Side-chain chemistry of a minibinder against a nicotinate-nucleotide adenylyltransferase

The problem at this site is how to cover greasy side chains that sit among charged and polar ones. The target, a probable nicotinate-nucleotide adenylyltransferase from Gammaproteobacteria, presents valine, phenylalanine and tryptophan alongside histidines, serines, lysine and arginines. A binder has to shield the first group from water without leaving the second short of partners.

The target sequence is: MIAVFGGTFDPVHFAHLKMAQAVRVALGVDELRLLPCGRPPHRVPTEASVEQRRSMLEMALEDQPGLIMDDRELSRPGPSYMVDTLASMRQQYPADPIVLIMGLDALSALHRWHHWQDLFQYAHILVLGRPGYKASENKVLSSFLSSRWSQDLADLSSHPSGRIISLDLGLIDVSSTQIRDKIAHGEDVSTLLPQTVYEYIQAQGLYT

The starting design, a helical minibinder of 66 residues, is: KTKYEEALEDLIEFFKDFFDILGDYLEQEGYDPNDPAQVFKAFLEFEPLLREAFIGFFADIYRQLQ

Modelled complex:
Amino acid sequence: MIAVFGGTFDPVHFAHLKMAQAVRVALGVDELRLLPCGRPPHRVPTEASVEQRRSMLEMALEDQPGLIMDDRELSRPGPSYMVDTLASMRQQYPADPIVLIMGLDALSALHRWHHWQDLFQYAHILVLGRPGYKASENKVLSSFLSSRWSQDLADLSSHPSGRIISLDLGLIDVSSTQIRDKIAHGEDVSTLLPQTVYEYIQAQGLYT
Amino acid sequence: KTKYEEALEDLIEFFKDFFDILGDYLEQEGYDPNDPAQVFKAFLEFEPLLREAFIGFFADIYRQLQ
């Protein structure tokens, strides 16, 4: 089983690391891949550069057993699409279960992702949090997902792809956006980040 | 509203949502939305999605009407 946690990590923070470790334990896998996104195709660029995000993620993972970086999107030219990343992983691992980890906000907008309907050809989706009665307001997305929901984590091991399951690990009370906003307003974020990442942000003058 | 009126509203919203998704796809792939042949090609590429989602949609409607 190959578990993938995608994100901008602008910056990486303790909530990312705690969530990633909790998912790794819940799935019973030895390793979980943090996959920093490359160039966002239709979004405002990240404030930190690709190399700055890579450096911060490397620093954050130094003392995190079982968490590794997968930097394939950072080396790729052009826009970053998750479907291409998962296709690349499926090509490398033809039969292994691949699990894409995402939050509820990402799930609610999944129908806006490039070739989002093809994601289930390559991977399962593990959603962090409890989806409400409406996981999405989009009727096509919710109807497409309706036959793919599973209540059993064992389904993620029994099939290479095609399932979606929710896992409620509790609330995460900090985001990269909140950290960036705090830094821009001169607030202290030293307790929200690994010390090496915090020092790197200060040395680089990031998010000011 | 009757259950049947609610089902019709849900069906209208389903196709509205589908055409929103198709519109995004046309833009992403560089199809000309004013060229009917390109729009039809894009629709045919999306037909498997429509069919799968439609089956799930009607299964849900059928359960609601029981």

All the structures here are computer predictions, and every outcome is calculated from the modelled interface, with nothing measured. Each mutant is made from and compared with the best design so far, which I call the parent sequence. Residues numbered above 100 belong to the target, and every edit is in the binder.

E29R changes a helix 1 glutamate that hydrogen bonds to target H115. Relative to the parent sequence, it makes the predicted interaction weaker, and E29 stays. The arginine still hydrogen bonds to H115, and binder F14 gains a contact with target S143, so a missing bond is not the explanation. A long, positive side chain may be unwelcome near the target's histidines and R112.

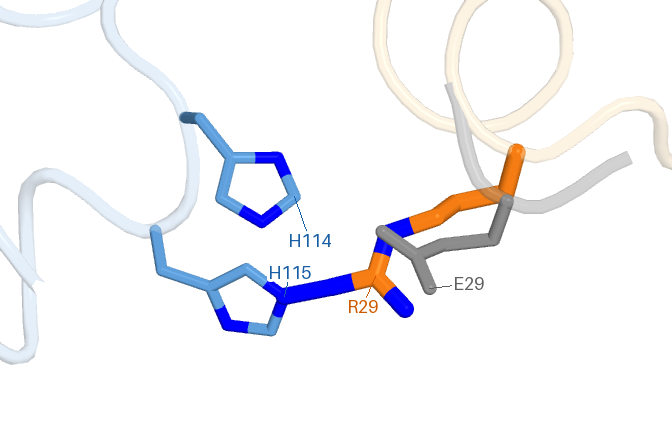
E29R beside target H114 and H115, with the old side chain in gray, the new one in orange and target residues in blue. Only one of the repeated predictions is pictured each time, with dashes for its possible hydrogen bonds; the discussion ignores those that don't recur across predictions.

I12V trims a helix 1 isoleucine that has no consistent contact with the target. Predicted affinity holds, and the edit is not kept. Valine makes no lasting contact either, although F14 again reaches target S143. Losing a methylene away from the interface probably costs little.

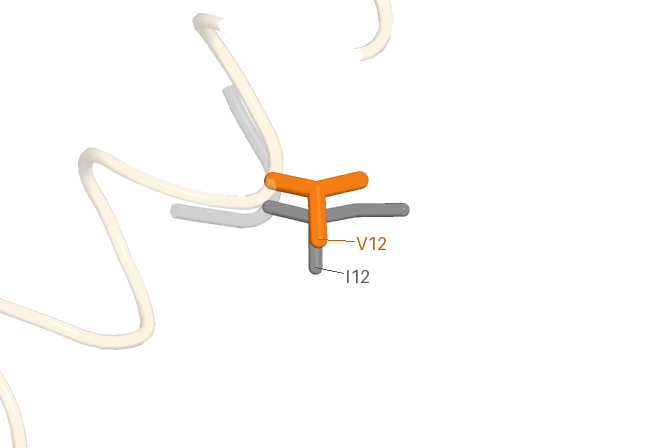
I12V, with no target residue near enough to be drawn.

F18D puts aspartate in place of a helix 1 phenylalanine that only grazes target V140. The model estimates that this greatly diminishes binding, so F18 stays. The mutant cannot be placed reliably on the target, which leaves no new contacts to read. The ring may support the binder's own packing next to the interface, where a buried charge would be costly.

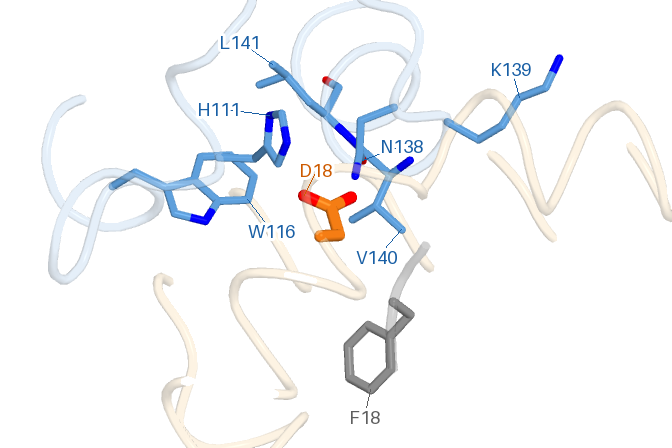
F18D laid onto the parent's pose, with target H111, W116, N138, K139, V140 and L141.

F14W enlarges a helix 1 ring that rests against target K139 and V140. For this binder, the edit is predicted to be binding-neutral, and the parent sequence is unchanged. Tryptophan keeps those contacts and adds a hydrogen bond to target S143. Elsewhere, I21 gains contact with target W116 while E52 loses its packing against target F144, so the gains and the loss may cancel.

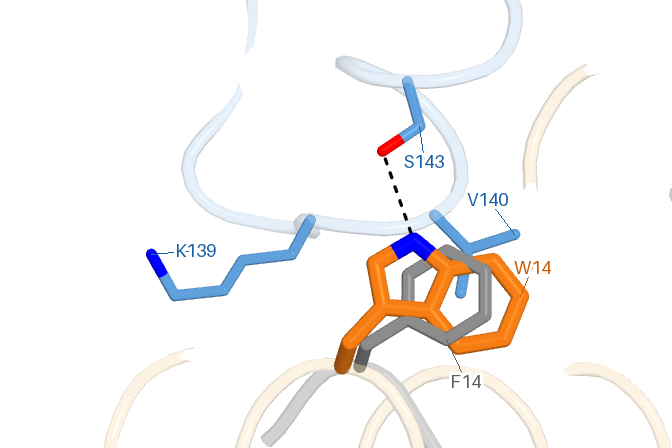
F14W with target K139, V140 and S143.

E29N replaces the glutamate that bonds to target H115 with a shorter, neutral amide. The modelled interaction is neither stronger nor weaker than the parent's, so E29 remains. Asparagine also hydrogen bonds to H115. Taken with E29R, this suggests that the position can do without a negative charge but dislikes arginine's positive charge or its length.

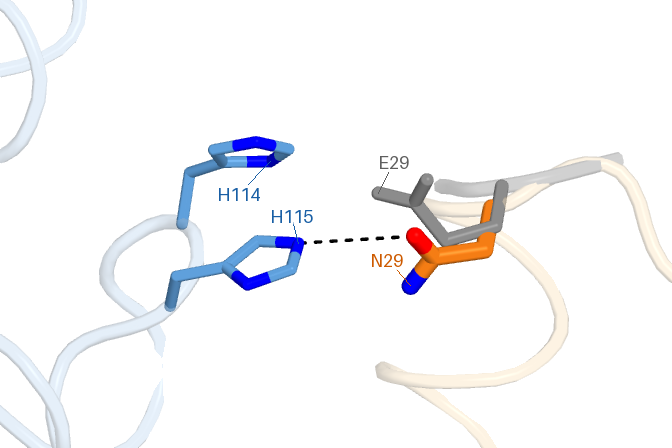
E29N with target H114 and H115.

F18H swaps the phenylalanine at the edge of target V140 for a smaller, polar ring. As a result, predicted affinity falls sharply, and the edit is dropped. No dependable bound structure emerges. Since histidine and aspartate both fare badly, the position probably needs hydrophobic bulk, and a ring alone is not enough.

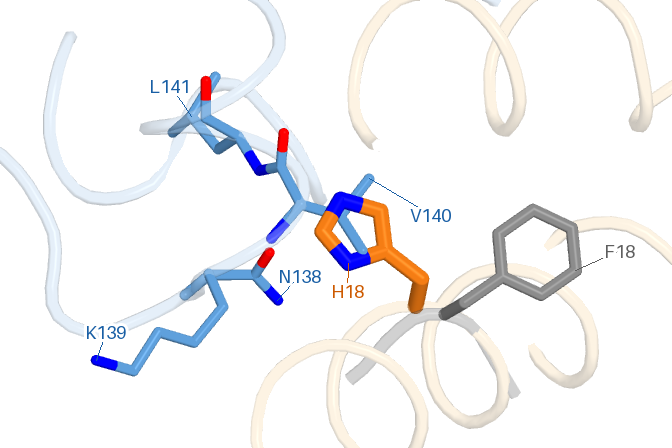
F18H laid onto the parent's pose, with target N138, K139, V140 and L141.

D10Q neutralizes a helix 1 aspartate that forms a salt bridge with target K139. The model estimates essentially no change in binding, and D10 stays. Glutamine only brushes K139, while binder A53 gains packing against target V140. The salt bridge may be worth little because water competes for both charges, or the added packing may offset its loss.

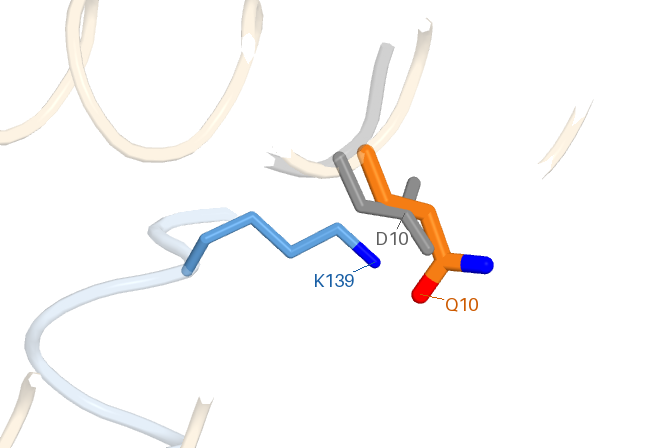
D10Q with target K139.

E52I changes a helix 2 glutamate that lies against target F144 and forms a salt bridge with target R148. This edit is predicted to hinder binding and is not kept. Isoleucine still meets F144, and D10 adds packing against target K139, but the bridge to R148 is gone. Glutamate probably suits this spot because its methylenes can touch the ring while its carboxylate pairs with the arginine.

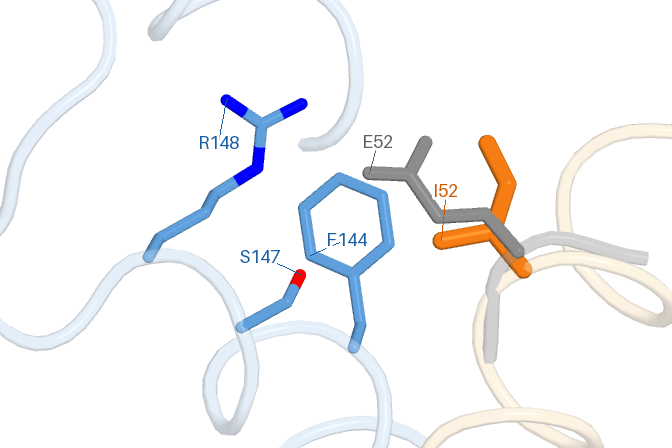
E52I with target F144, S147 and R148.

I21Y puts tyrosine where a helix 1 isoleucine nestles against target H111 and V140. Relative to the parent sequence, the computed interaction is far weaker, so I21 stays. The model finds no trustworthy arrangement of the two proteins. My inference is that a long, rigid ring with a polar tip does not fit the space that isoleucine fills.

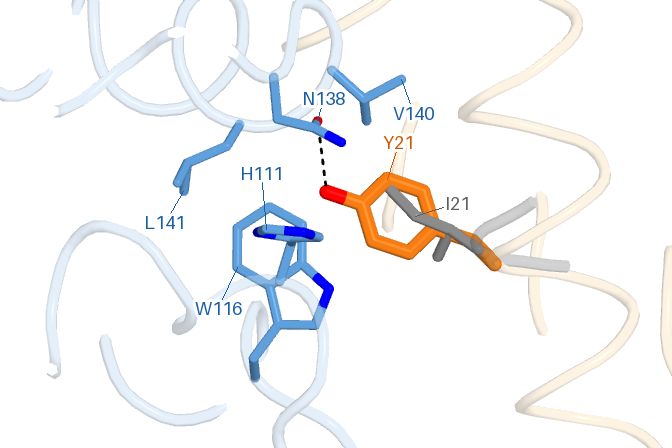
I21Y with target H111, W116, N138, V140 and L141.

D17Y replaces a helix 1 aspartate that sits against target N138 and hydrogen bonds to the backbone of target K139. Predicted affinity decreases steeply, and the edit is discarded. The mutant's position on the target is uncertain. A short carboxylate is well suited to accepting a bond from an exposed backbone NH near the start of a helix, and tyrosine probably cannot reproduce that geometry.

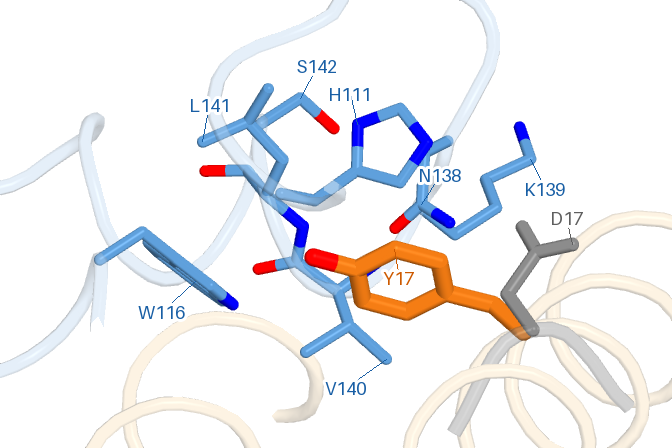
D17Y laid onto the parent's pose, with target H111, W116, N138, K139, V140, L141 and S142.

F57D turns a helix 2 phenylalanine, in light contact with target S143, into aspartate. By the model's estimate, binding is greatly diminished, and F57 stays. There is no reliable complex to inspect. As with F18, the ring's slight contact with the target hardly explains the loss, so it may matter more for holding the binder's helices together.

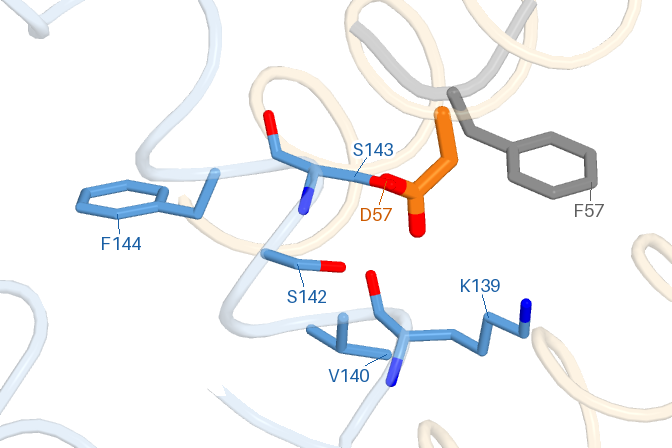
F57D laid onto the parent's pose, with target K139, V140, S142, S143 and F144.

L26M exchanges a helix 1 leucine that has no regular target contact for methionine. For this binder, the edit is predicted to help binding, and it becomes part of the parent sequence. Methionine has no regular target contact either, so the contacts do not explain the gain. A flexible, unbranched side chain might let the binder settle differently.

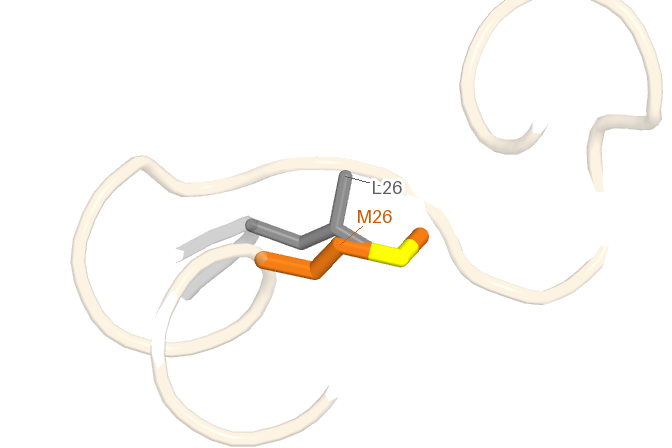
L26M, with no target residue within drawing distance.

D17L substitutes leucine for the aspartate that touches target N138 and bonds to the K139 backbone. Against the parent sequence, which now carries M26, the predicted interaction is much weaker, and D17 remains. The model settles on no convincing binding mode. Leucine branches much as aspartate does but cannot accept a hydrogen bond, so together with D17Y this points to a need for a short polar acceptor.

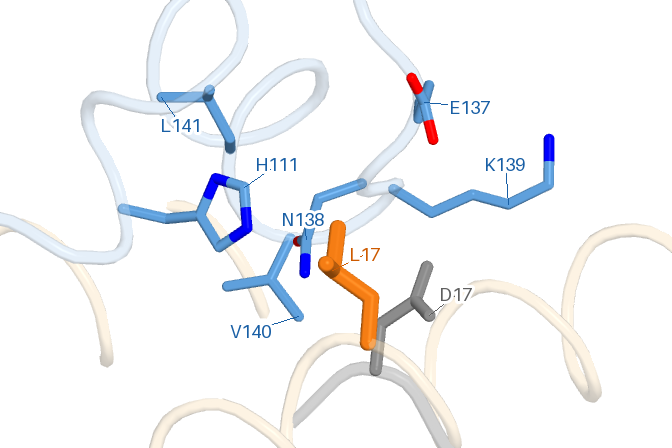
D17L laid onto the parent's pose, with target H111, E137, N138, K139, V140 and L141.

A53W puts tryptophan in place of a helix 2 alanine tucked against target V140 and F144. As a result, computed affinity drops a long way, and A53 stays. No bound arrangement can be assigned with confidence. Tryptophan is hydrophobic like those neighbors, but where a methyl group already reaches the target, an indole probably forces the surfaces apart.

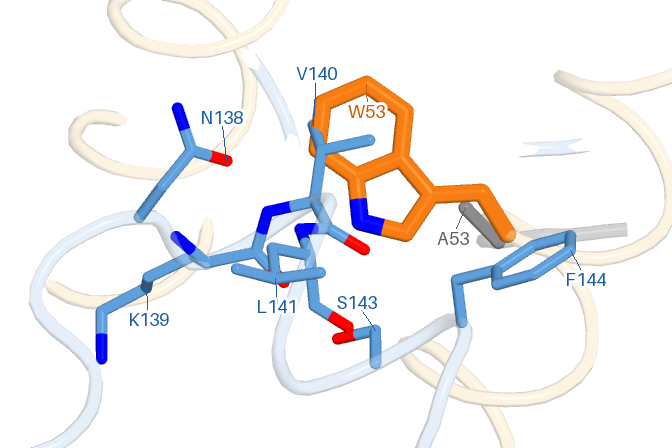
A53W laid onto the parent's pose, with target N138, K139, V140, L141, S143 and F144.

F46L shrinks a helix 2 phenylalanine that just reaches target Q117. The model estimates that this boosts binding, and L46 joins M26 in the parent sequence. Leucine makes the same marginal contact with Q117, which leaves the cause unclear. A smaller side chain that is still hydrophobic may fit more easily at the rim of the interface.

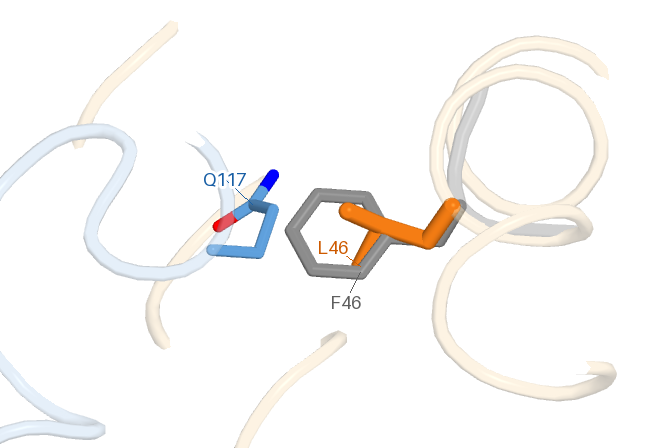
F46L with target Q117.

G56A adds a methyl group to a helix 2 glycine that skims target S146. The edit is predicted to help binding and is carried forward. The alanine now rests against target S143. It probably fills a small gap, and because alanine favors a helix more than glycine does, it may also steady this stretch of the binder.

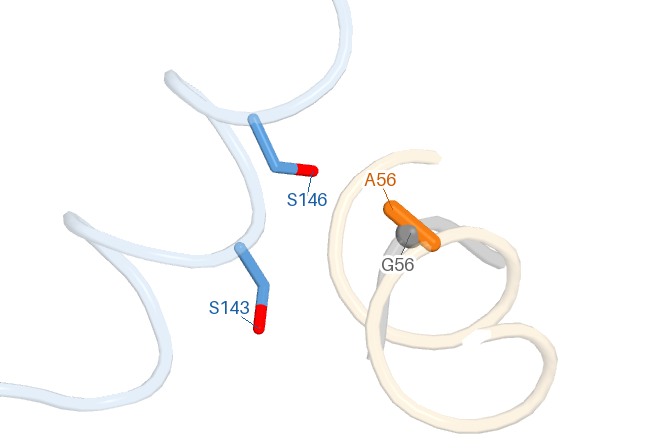
G56A with target S143 and S146.

The best design in the series is L26M/F46L/G56A. It is predicted to bind far better than the starting design, and its interface is modelled with confidence.

Its sequence is: KTKYEEALEDLIEFFKDFFDILGDYMEQEGYDPNDPAQVFKAFLELEPLLREAFIAFFADIYRQLQ

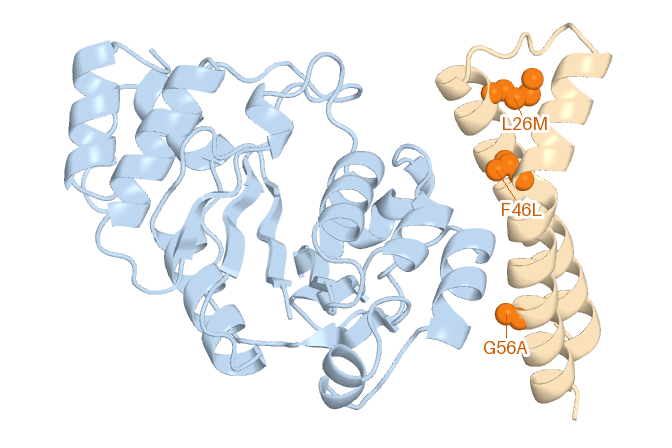
The whole final complex, with the target in pale blue, the binder in pale orange and the side chains of L26M/F46L/G56A as orange spheres.

For this target, the predictions favor a close hydrophobic fit around V140 and F144. From binder helix 1, F14 covers target K139 and V140, and I21 covers H111 and V140. From helix 2, L49 lies across target W116, Q117, V140 and F144, while A53 meets V140 and F144 and A56 meets S143. Position 14 accepts phenylalanine or tryptophan, but 21 does better with a compact aliphatic side chain, and 53 and 56 with alanine. Among binder positions with little or no target contact, the predictions favor phenylalanine at 18 and 57, methionine at 26 and leucine at 46.

Around that patch, they favor aspartate at binder position 17 for the backbone of target K139, glutamate at 52 for R148, and an acidic or neutral hydrogen-bonding group at 29 for H115. The salt bridge from D10 appears dispensable. In the final model, binder E13 also touches target K139, Y25 touches H115 and Q28 bonds to the R112 backbone, though these positions, like 49, are untested. The changes to avoid, going by the predictions, are large rings at 21 or 53, bulky or nonpolar replacements at 17, polar side chains at 18, a negative charge at 57, arginine at 29 and loss of the acid at 52.